The target is a winged helix-turn-helix transcriptional regulator from Spirosoma, possibly a single domain of it: MKIKNKEYLFLHREKEFTCPMDLTMDYLAGRWKTVVLWYLIQDKKRFSELSRLIPNMTEKMLSLQLRQLEADGLIWRQVHAEVPPRVEYGLTEAGQTLIPILKAMSSWGLKKAVKQEIPPSSGPSASSAIDP

The starting design is a 91-residue minibinder: SEEERERRLARRFARLVERMYERVLRENGGNPANMSSAEESYVVIAQYAVGVFRREGVRAVIEYLEAAEDEVDEEFRAGLRALREFLEENA

The predicted pose of the binder on its target:
């Protein structure tokens, strides 16, 4: 891959990438990863909070997304063994670098919905899609 | 006595948690370093419950486990629920 006359080779999960977009998609591809990251922009969240914010995603899928995002270094998990217990998820420093991208994706989606006169959802997802 | 019954229940509960940990450990080749972060959260929460039972009694640990079911990954919820139901049936 060449960028400004420089050759780049990127590695992730023991794969080689020569295209930056291909590497980005290896981190972010799928229906749910960017949506999960979107809801973590404003603050850390618990599993049940994320599940409620994304009701169309099953809890099995949420668990899978969280494990993959954590393995890729984009989110952290912290258990607080206290009464009552808390398990929290938040963006790592690396995950925070995606915030401008996530906001651009959300803005694009909002503009598409407004042009088609698609009504916003009445649930928390619509609120978070406009403001994280 | 009621105190003796509760002490026996606490020992039975601790054994159940120990067997749960041994199962998770076996699924990871006997090496705790292979456990995922989600598995570690589950194990830590369950092991802490043994201490809650000792310090604050059976009703406190039932409430603790009920709250914990909403905090773990979905695949571990049934395990925590089984621990809570064991206590509810035997308390």
């Amino acid at each position: 891959m060449k960028i400004k006359n420089k050759e780049y080779l990127f590695l992730h999960r023991e794969k080689e990438f020569t295209c930056p977009m291909d590497l980005t998609m290896d981190y972010l591809a799928g229906r749910w990863k960017t949506v999960v990251l979107w809801y973590l922009i404003q603050d850390k969240k618990r599993f049940s909070e994320l599940s409620r914010l994304i009701p169309n995603m099953t809890e099995k899928m949420l668990s899978l997304q969280l494990r993959q995002l954590e393995a890729d270094g984009l989110i952290w998990r912290q258990v607080h063994a206290e009464v009552p217990p808390r398990v929290e998820y938040g963006l790592t420093e690396a995950g925070q670098t995606l915030i401008p991208i996530l906001k651009a994706m959300s803005s694009w989606g909002l503009k598409k919905a407004v042009k088609q006169e698609i009504p916003p959802s009445s649930g928390p997802s619509a609120s978070s899609a406009i403001d994280p | 006595s009621e105190e003796e019954r509760e002490r026996r229940l606490a020992r039975r509960f601790a054994r159940l948690v120990e067997r749960m940990y041994e199962r998770v450990l076996r699924e990871n080749g006997g090496n705790p370093a292979n456990m995922s972060s989600a598995e570690e959260s589950y194990v830590v929460i369950a092991q802490y419950a043994v201490g809650v039972f000792r310090r604050e009694g059976v009703r406190a640990v039932i409430e603790y486990l009920e709250a914990a079911e909403d905090e773990v990954d979905e695949e571990f919820r049934a395990g925590l629920r089984a621990l809570r139901e064991f206590l509810e049936e035997n308390a």

The site spans the target's helical residues F47, S48, E59, K60, S63, L64, R67 and E70, strand residues R77, V79, R86 and V87, and loop residues R46 and A81 to P85. All structures and outcomes here are computed predictions, untested by experiment. Each variant is compared with the template, the best design so far, and mutations always refer to the binder.

The starting design has no reliable placement on the target, so its R77, in helix 4, has no known partner. What does R77K do?

Prediction: The variant scores above the start and becomes the template. K77 forms a salt bridge with target E59. Both side chains are positive, so lysine's shorter reach or smaller tip may be what suits this spot.

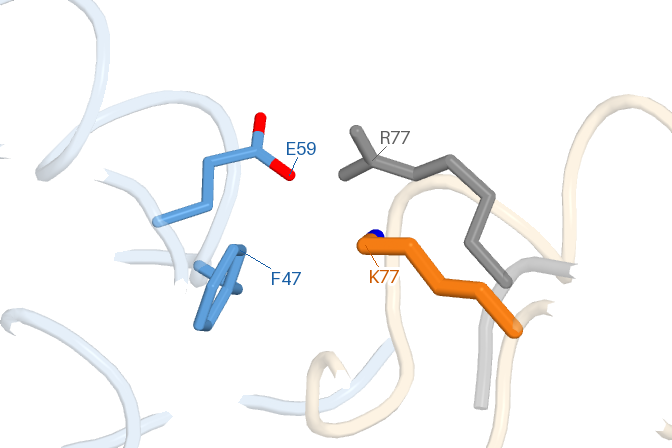
R77K with target F47 and E59, showing the old side chain in gray, the new one in orange and target residues in blue. Throughout, dashed lines are the polar contacts of just the one model drawn; the text goes by what most predictions agree on, which may be fewer bonds.

In helix 2, V44 rests on target V79. In helix 3, Y64 lies against target V83 and P85, while A67 grazes P84 and P85. How do V44T, Y64T and A67L fare together?

Prediction: They score far below the template, with no dependable pose. Threonines may cover this nonpolar patch poorly, or leucine may crowd it, but the effects cannot be separated.

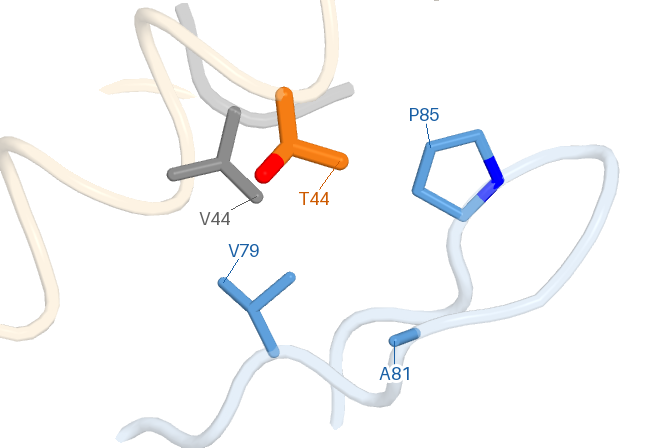
V44T with target V79, A81 and P85.

E75, in helix 4, forms a salt bridge with target R67. What follows from E75F?

Prediction: The score falls below the template's and the placement becomes uncertain. Phenylalanine gives up the charge pairing, apparently without compensation in this sequence.

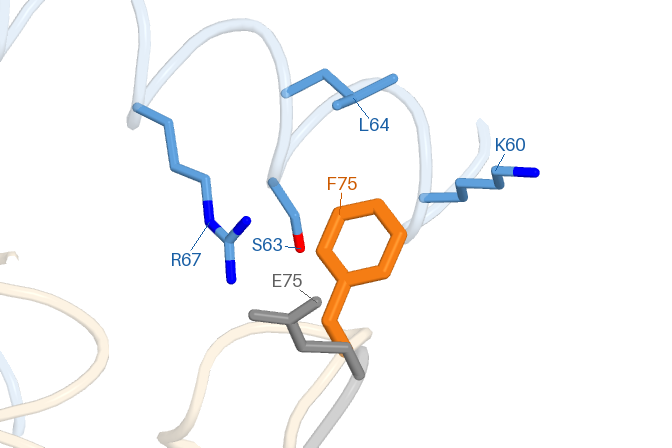
E75F with target K60, S63, L64 and R67.

A78, also in helix 4, has no consistent contact with the target. What does A78D change?

Prediction: The variant scores level with the template, which is retained. D78 finds no lasting partner either, which probably explains why the charge is tolerated.

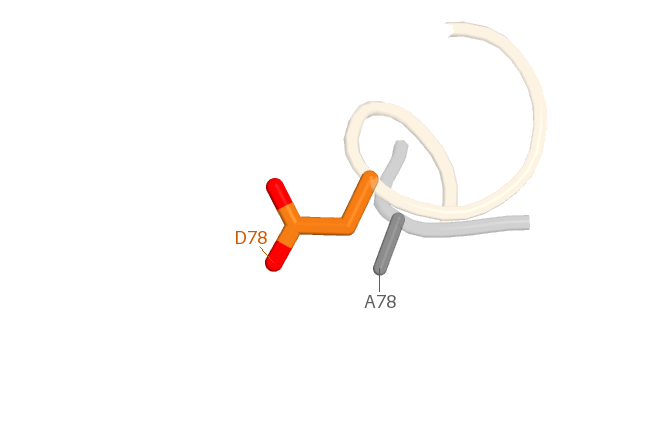
A78D, with no target residue near enough to draw.

S41, in helix 2, sits against target V79, and D70, in helix 3, brushes target F47 and S48. What happens with S41A and D70N?

Prediction: The pair scores above the template and is carried forward. The contacts stay the same. Alanine may suit the nonpolar valine better than serine, or removing the charge at 70 may help.

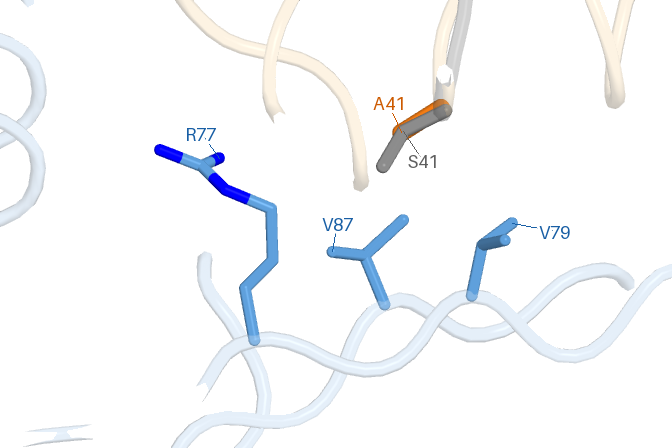
S41A with target R77, V79 and V87.

Binder E75 now lies along target R67 as well as pairing with its charge. How does E75F fare on this template?

Prediction: It scores far below, and no clear pose emerges. Losing the salt bridge is again a plausible cause.

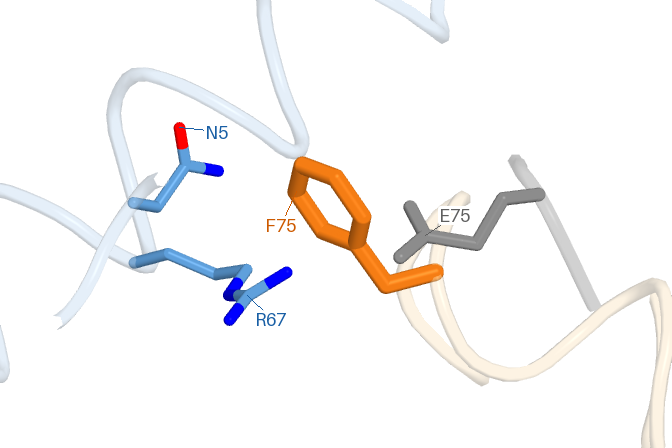
E75F with target N5 and R67.

D73, in the loop between helices 3 and 4, touches target S63 and forms salt bridges with target R67 and R77. What is the effect of D73N?

Prediction: The variant lands far below the template and cannot be placed reliably. Asparagine is nearly the same size but neutral, suggesting that the arginines call for a negative charge.

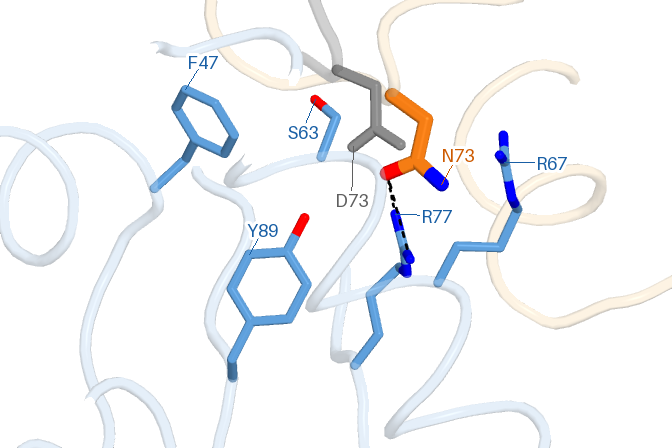
D73N with target F47, S63, R67, R77 and Y89.

In the same loop, V72 only grazes target F47. What does V72W bring?

Prediction: It scores far below the template, with no settled pose. So light a contact does not explain the drop, though tryptophan may be too bulky for the loop to sit as before.

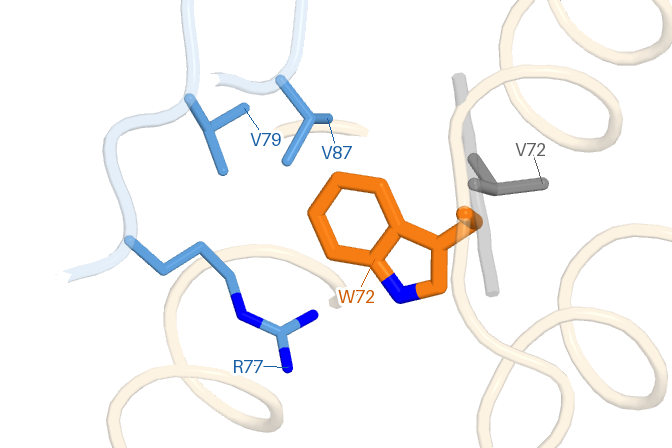
V72W with target R77, V79 and V87.

Binder N70 lightly touches target F47 and S48. How does N70Y compare?

Prediction: The score is about even, and N70 stays. Y70 makes the same glancing contacts, while binder A67 and A68 settle against target P85 without a net benefit. Position 70 seems to have room to spare.

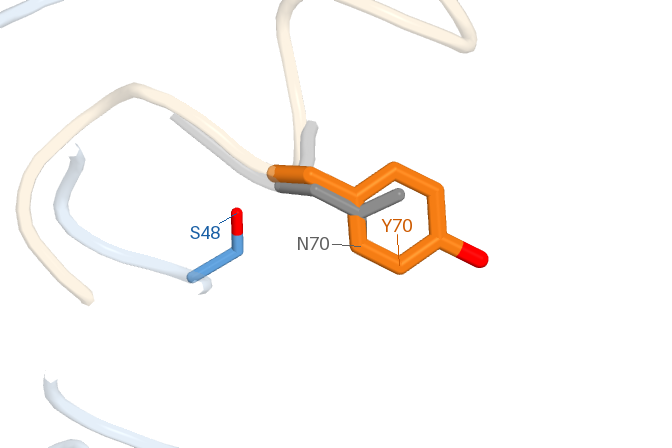
N70Y with target S48.

Binder D73 still meets target S63, R67 and R77. What comes of D73Q?

Prediction: Far below the template, this variant has no trustworthy pose. A longer amide does not replace aspartate either, consistent with a need for charge.

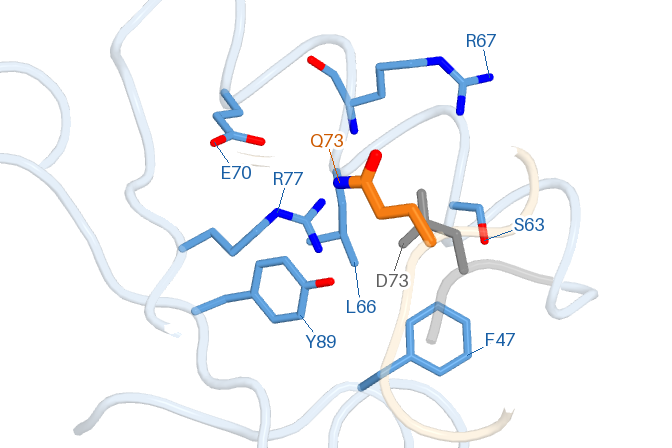
D73Q with target F47, S63, L66, R67, E70, R77 and Y89.

E74, in helix 4, lies against target E59 and K60, with a backbone hydrogen bond to S63. What does E74Y do?

Prediction: It scores far above the template and replaces it. Y74 keeps those contacts, and binder K77 now also nestles against E59. The ring probably covers the hydrocarbon stems of E59 and K60 better, while removing a negative charge next to E59.

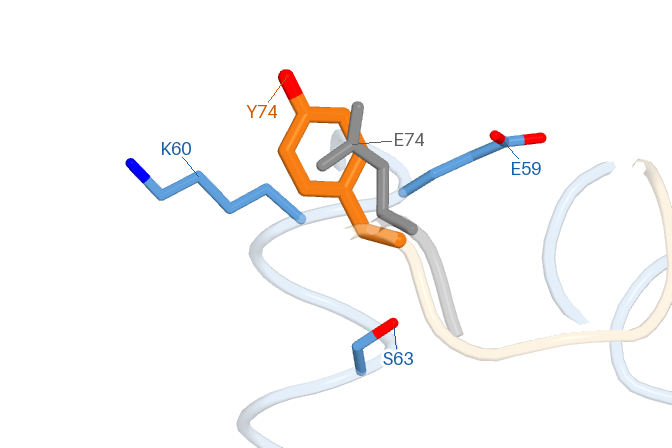
E74Y with target E59, K60 and S63.

In helix 2, S37 hydrogen-bonds to target E70 and R77, and Y48 rests on target A81 and E82. Binder D73 pairs with the two arginines. How do S37V, Y48E and D73T fare?

Prediction: Together they score far below the template, and the pose is lost. Valine lacks serine's hydroxyl, glutamate brings like charge near E82, and threonine is neutral. Given the earlier results at 73, D73T alone might suffice.

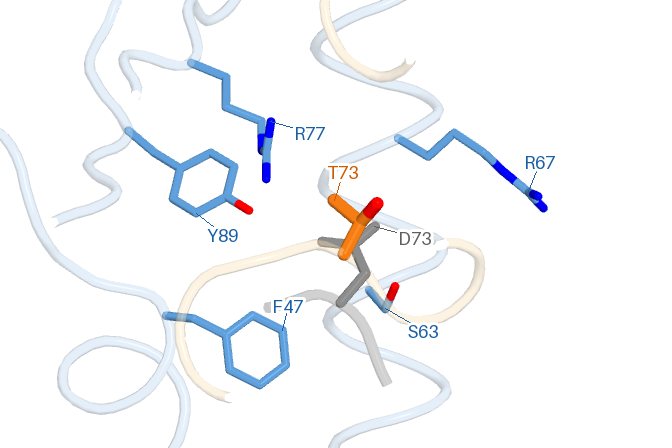
D73T with target F47, S63, R67, R77 and Y89.

Binder Y64 covers target V83 and P85, and A67 skims P84 and P85. What is the result of Y64D with A67M?

Prediction: The variant falls far below the template, without a reliable placement. A charge on this nonpolar loop is probably unfavorable, although the larger residue at 67 could also be responsible.

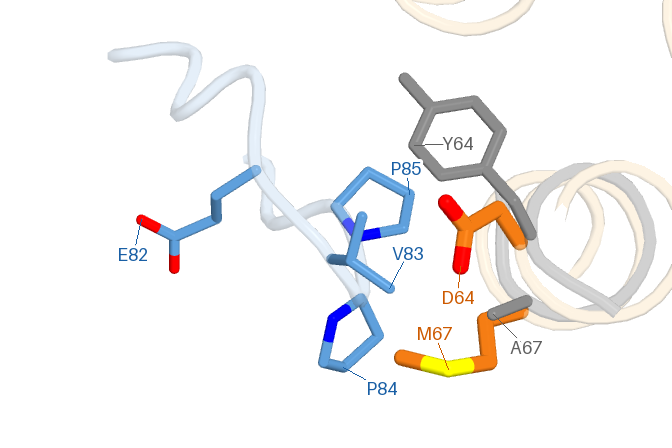
Y64D and A67M laid onto the template's pose, with target E82, V83, P84 and P85.

Binder K77 lies against target F47 and E59 and forms a salt bridge with the latter. What happens with the reversion K77R?

Prediction: It scores below the template. Arginine keeps the salt bridge but not the close packing, and binder E71 loses its packing against target R46 and its hydrogen bond to S48. The broader tip may shift the neighboring interface, which fits the earlier gain from lysine.

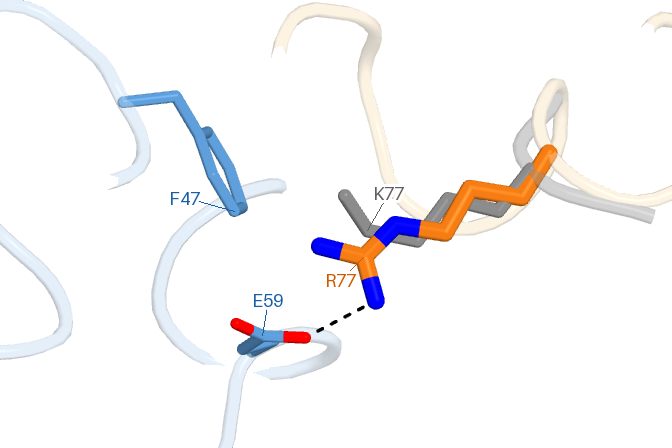
K77R with target F47 and E59.

M20 and N28, in helix 1, make no lasting target contact, while binder E75 pairs with target R67. What do M20L, N28H and E75F do together?

Prediction: They score above the template, and all are adopted. L20 and H28 remain off the interface, while F75 lies on target K60 and L64. Binder D73 loses its contact with S63 and its salt bridge to target R77, and binder K77 no longer packs against E59. E75F alone scored below earlier templates, so its value seems to depend on context. The neighboring Y74 or the helix 1 mutations may let the ring find this nonpolar surface, but no variant separates these explanations.

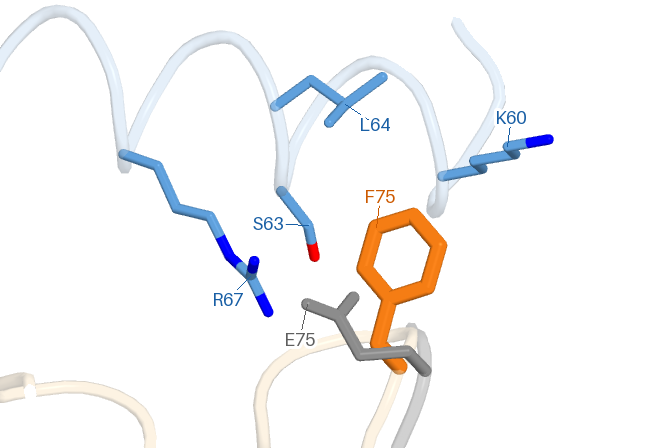
E75F with target K60, S63, L64 and R67.

Binder Y64 still rests on target V83 and P85. How does Y64H fare on its own?

Prediction: It scores below the template, so tyrosine stays. H64 touches the same residues, but its smaller, more polar ring probably covers them less well.

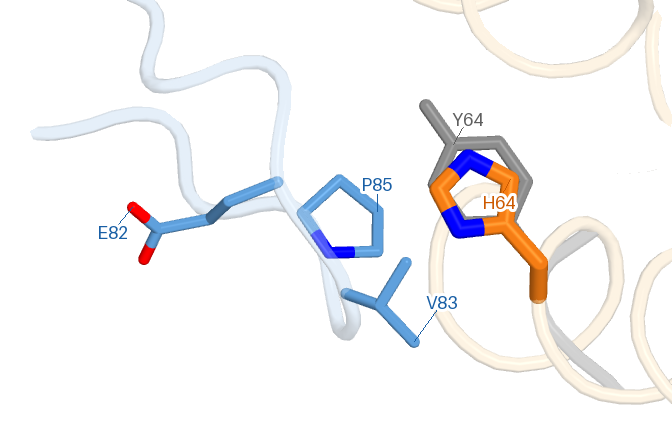
Y64H with target E82, V83 and P85.

The best design carries M20L, N28H, S41A, D70N, E74Y, E75F and R77K. It scores far above the start and has a confidently predicted interface: SEEERERRLARRFARLVERLYERVLREHGGNPANMSSAEEAYVVIAQYAVGVFRREGVRAVIEYLEAAENEVDYFFKAGLRALREFLEENA

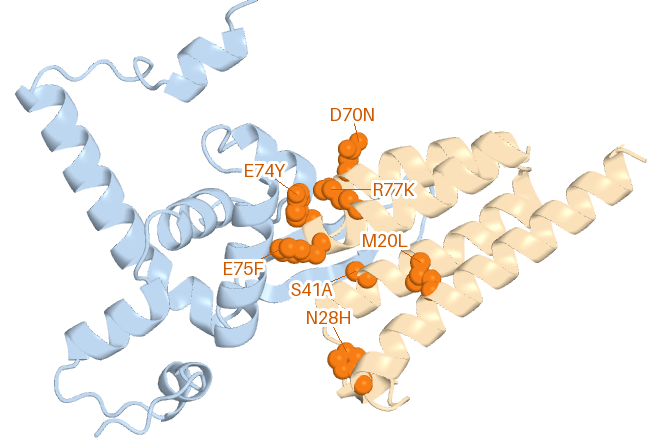
The final complex, with the target in pale blue, the binder in pale orange and side chains that differ from the start as orange spheres.

The predictions favor nonpolar cover for the target's strand and loop from V79 to P85. Binder A41, V44 and I45 meet V79, I45 also reaches P85, Y48 rests on A81 and E82, and Y64 covers V83 and P85. Tyrosine is preferred to histidine at 64.

Along the target helix bearing E59 to R67, they favor tyrosine at binder position 74 against E59 and K60, lysine over arginine at 77 to pair with E59, and aspartate at 73 to pair with R67. Phenylalanine at 75 fits against K60 and L64, but is supported only alongside Y74, L20 and H28.

Polar contacts complete the modelled interface. Binder S37 hydrogen-bonds to target E70 and R77. Binder E71 forms a salt bridge with R46, lies against R86, and hydrogen-bonds to S48 and the V87 backbone. Neither is mutated on its own.

Positions 70 and 78 tolerate the alternatives tried. The predictions argue against a neutral residue at 73, tryptophan at 72, and a small polar or charged residue at 64 combined with a larger one at 67.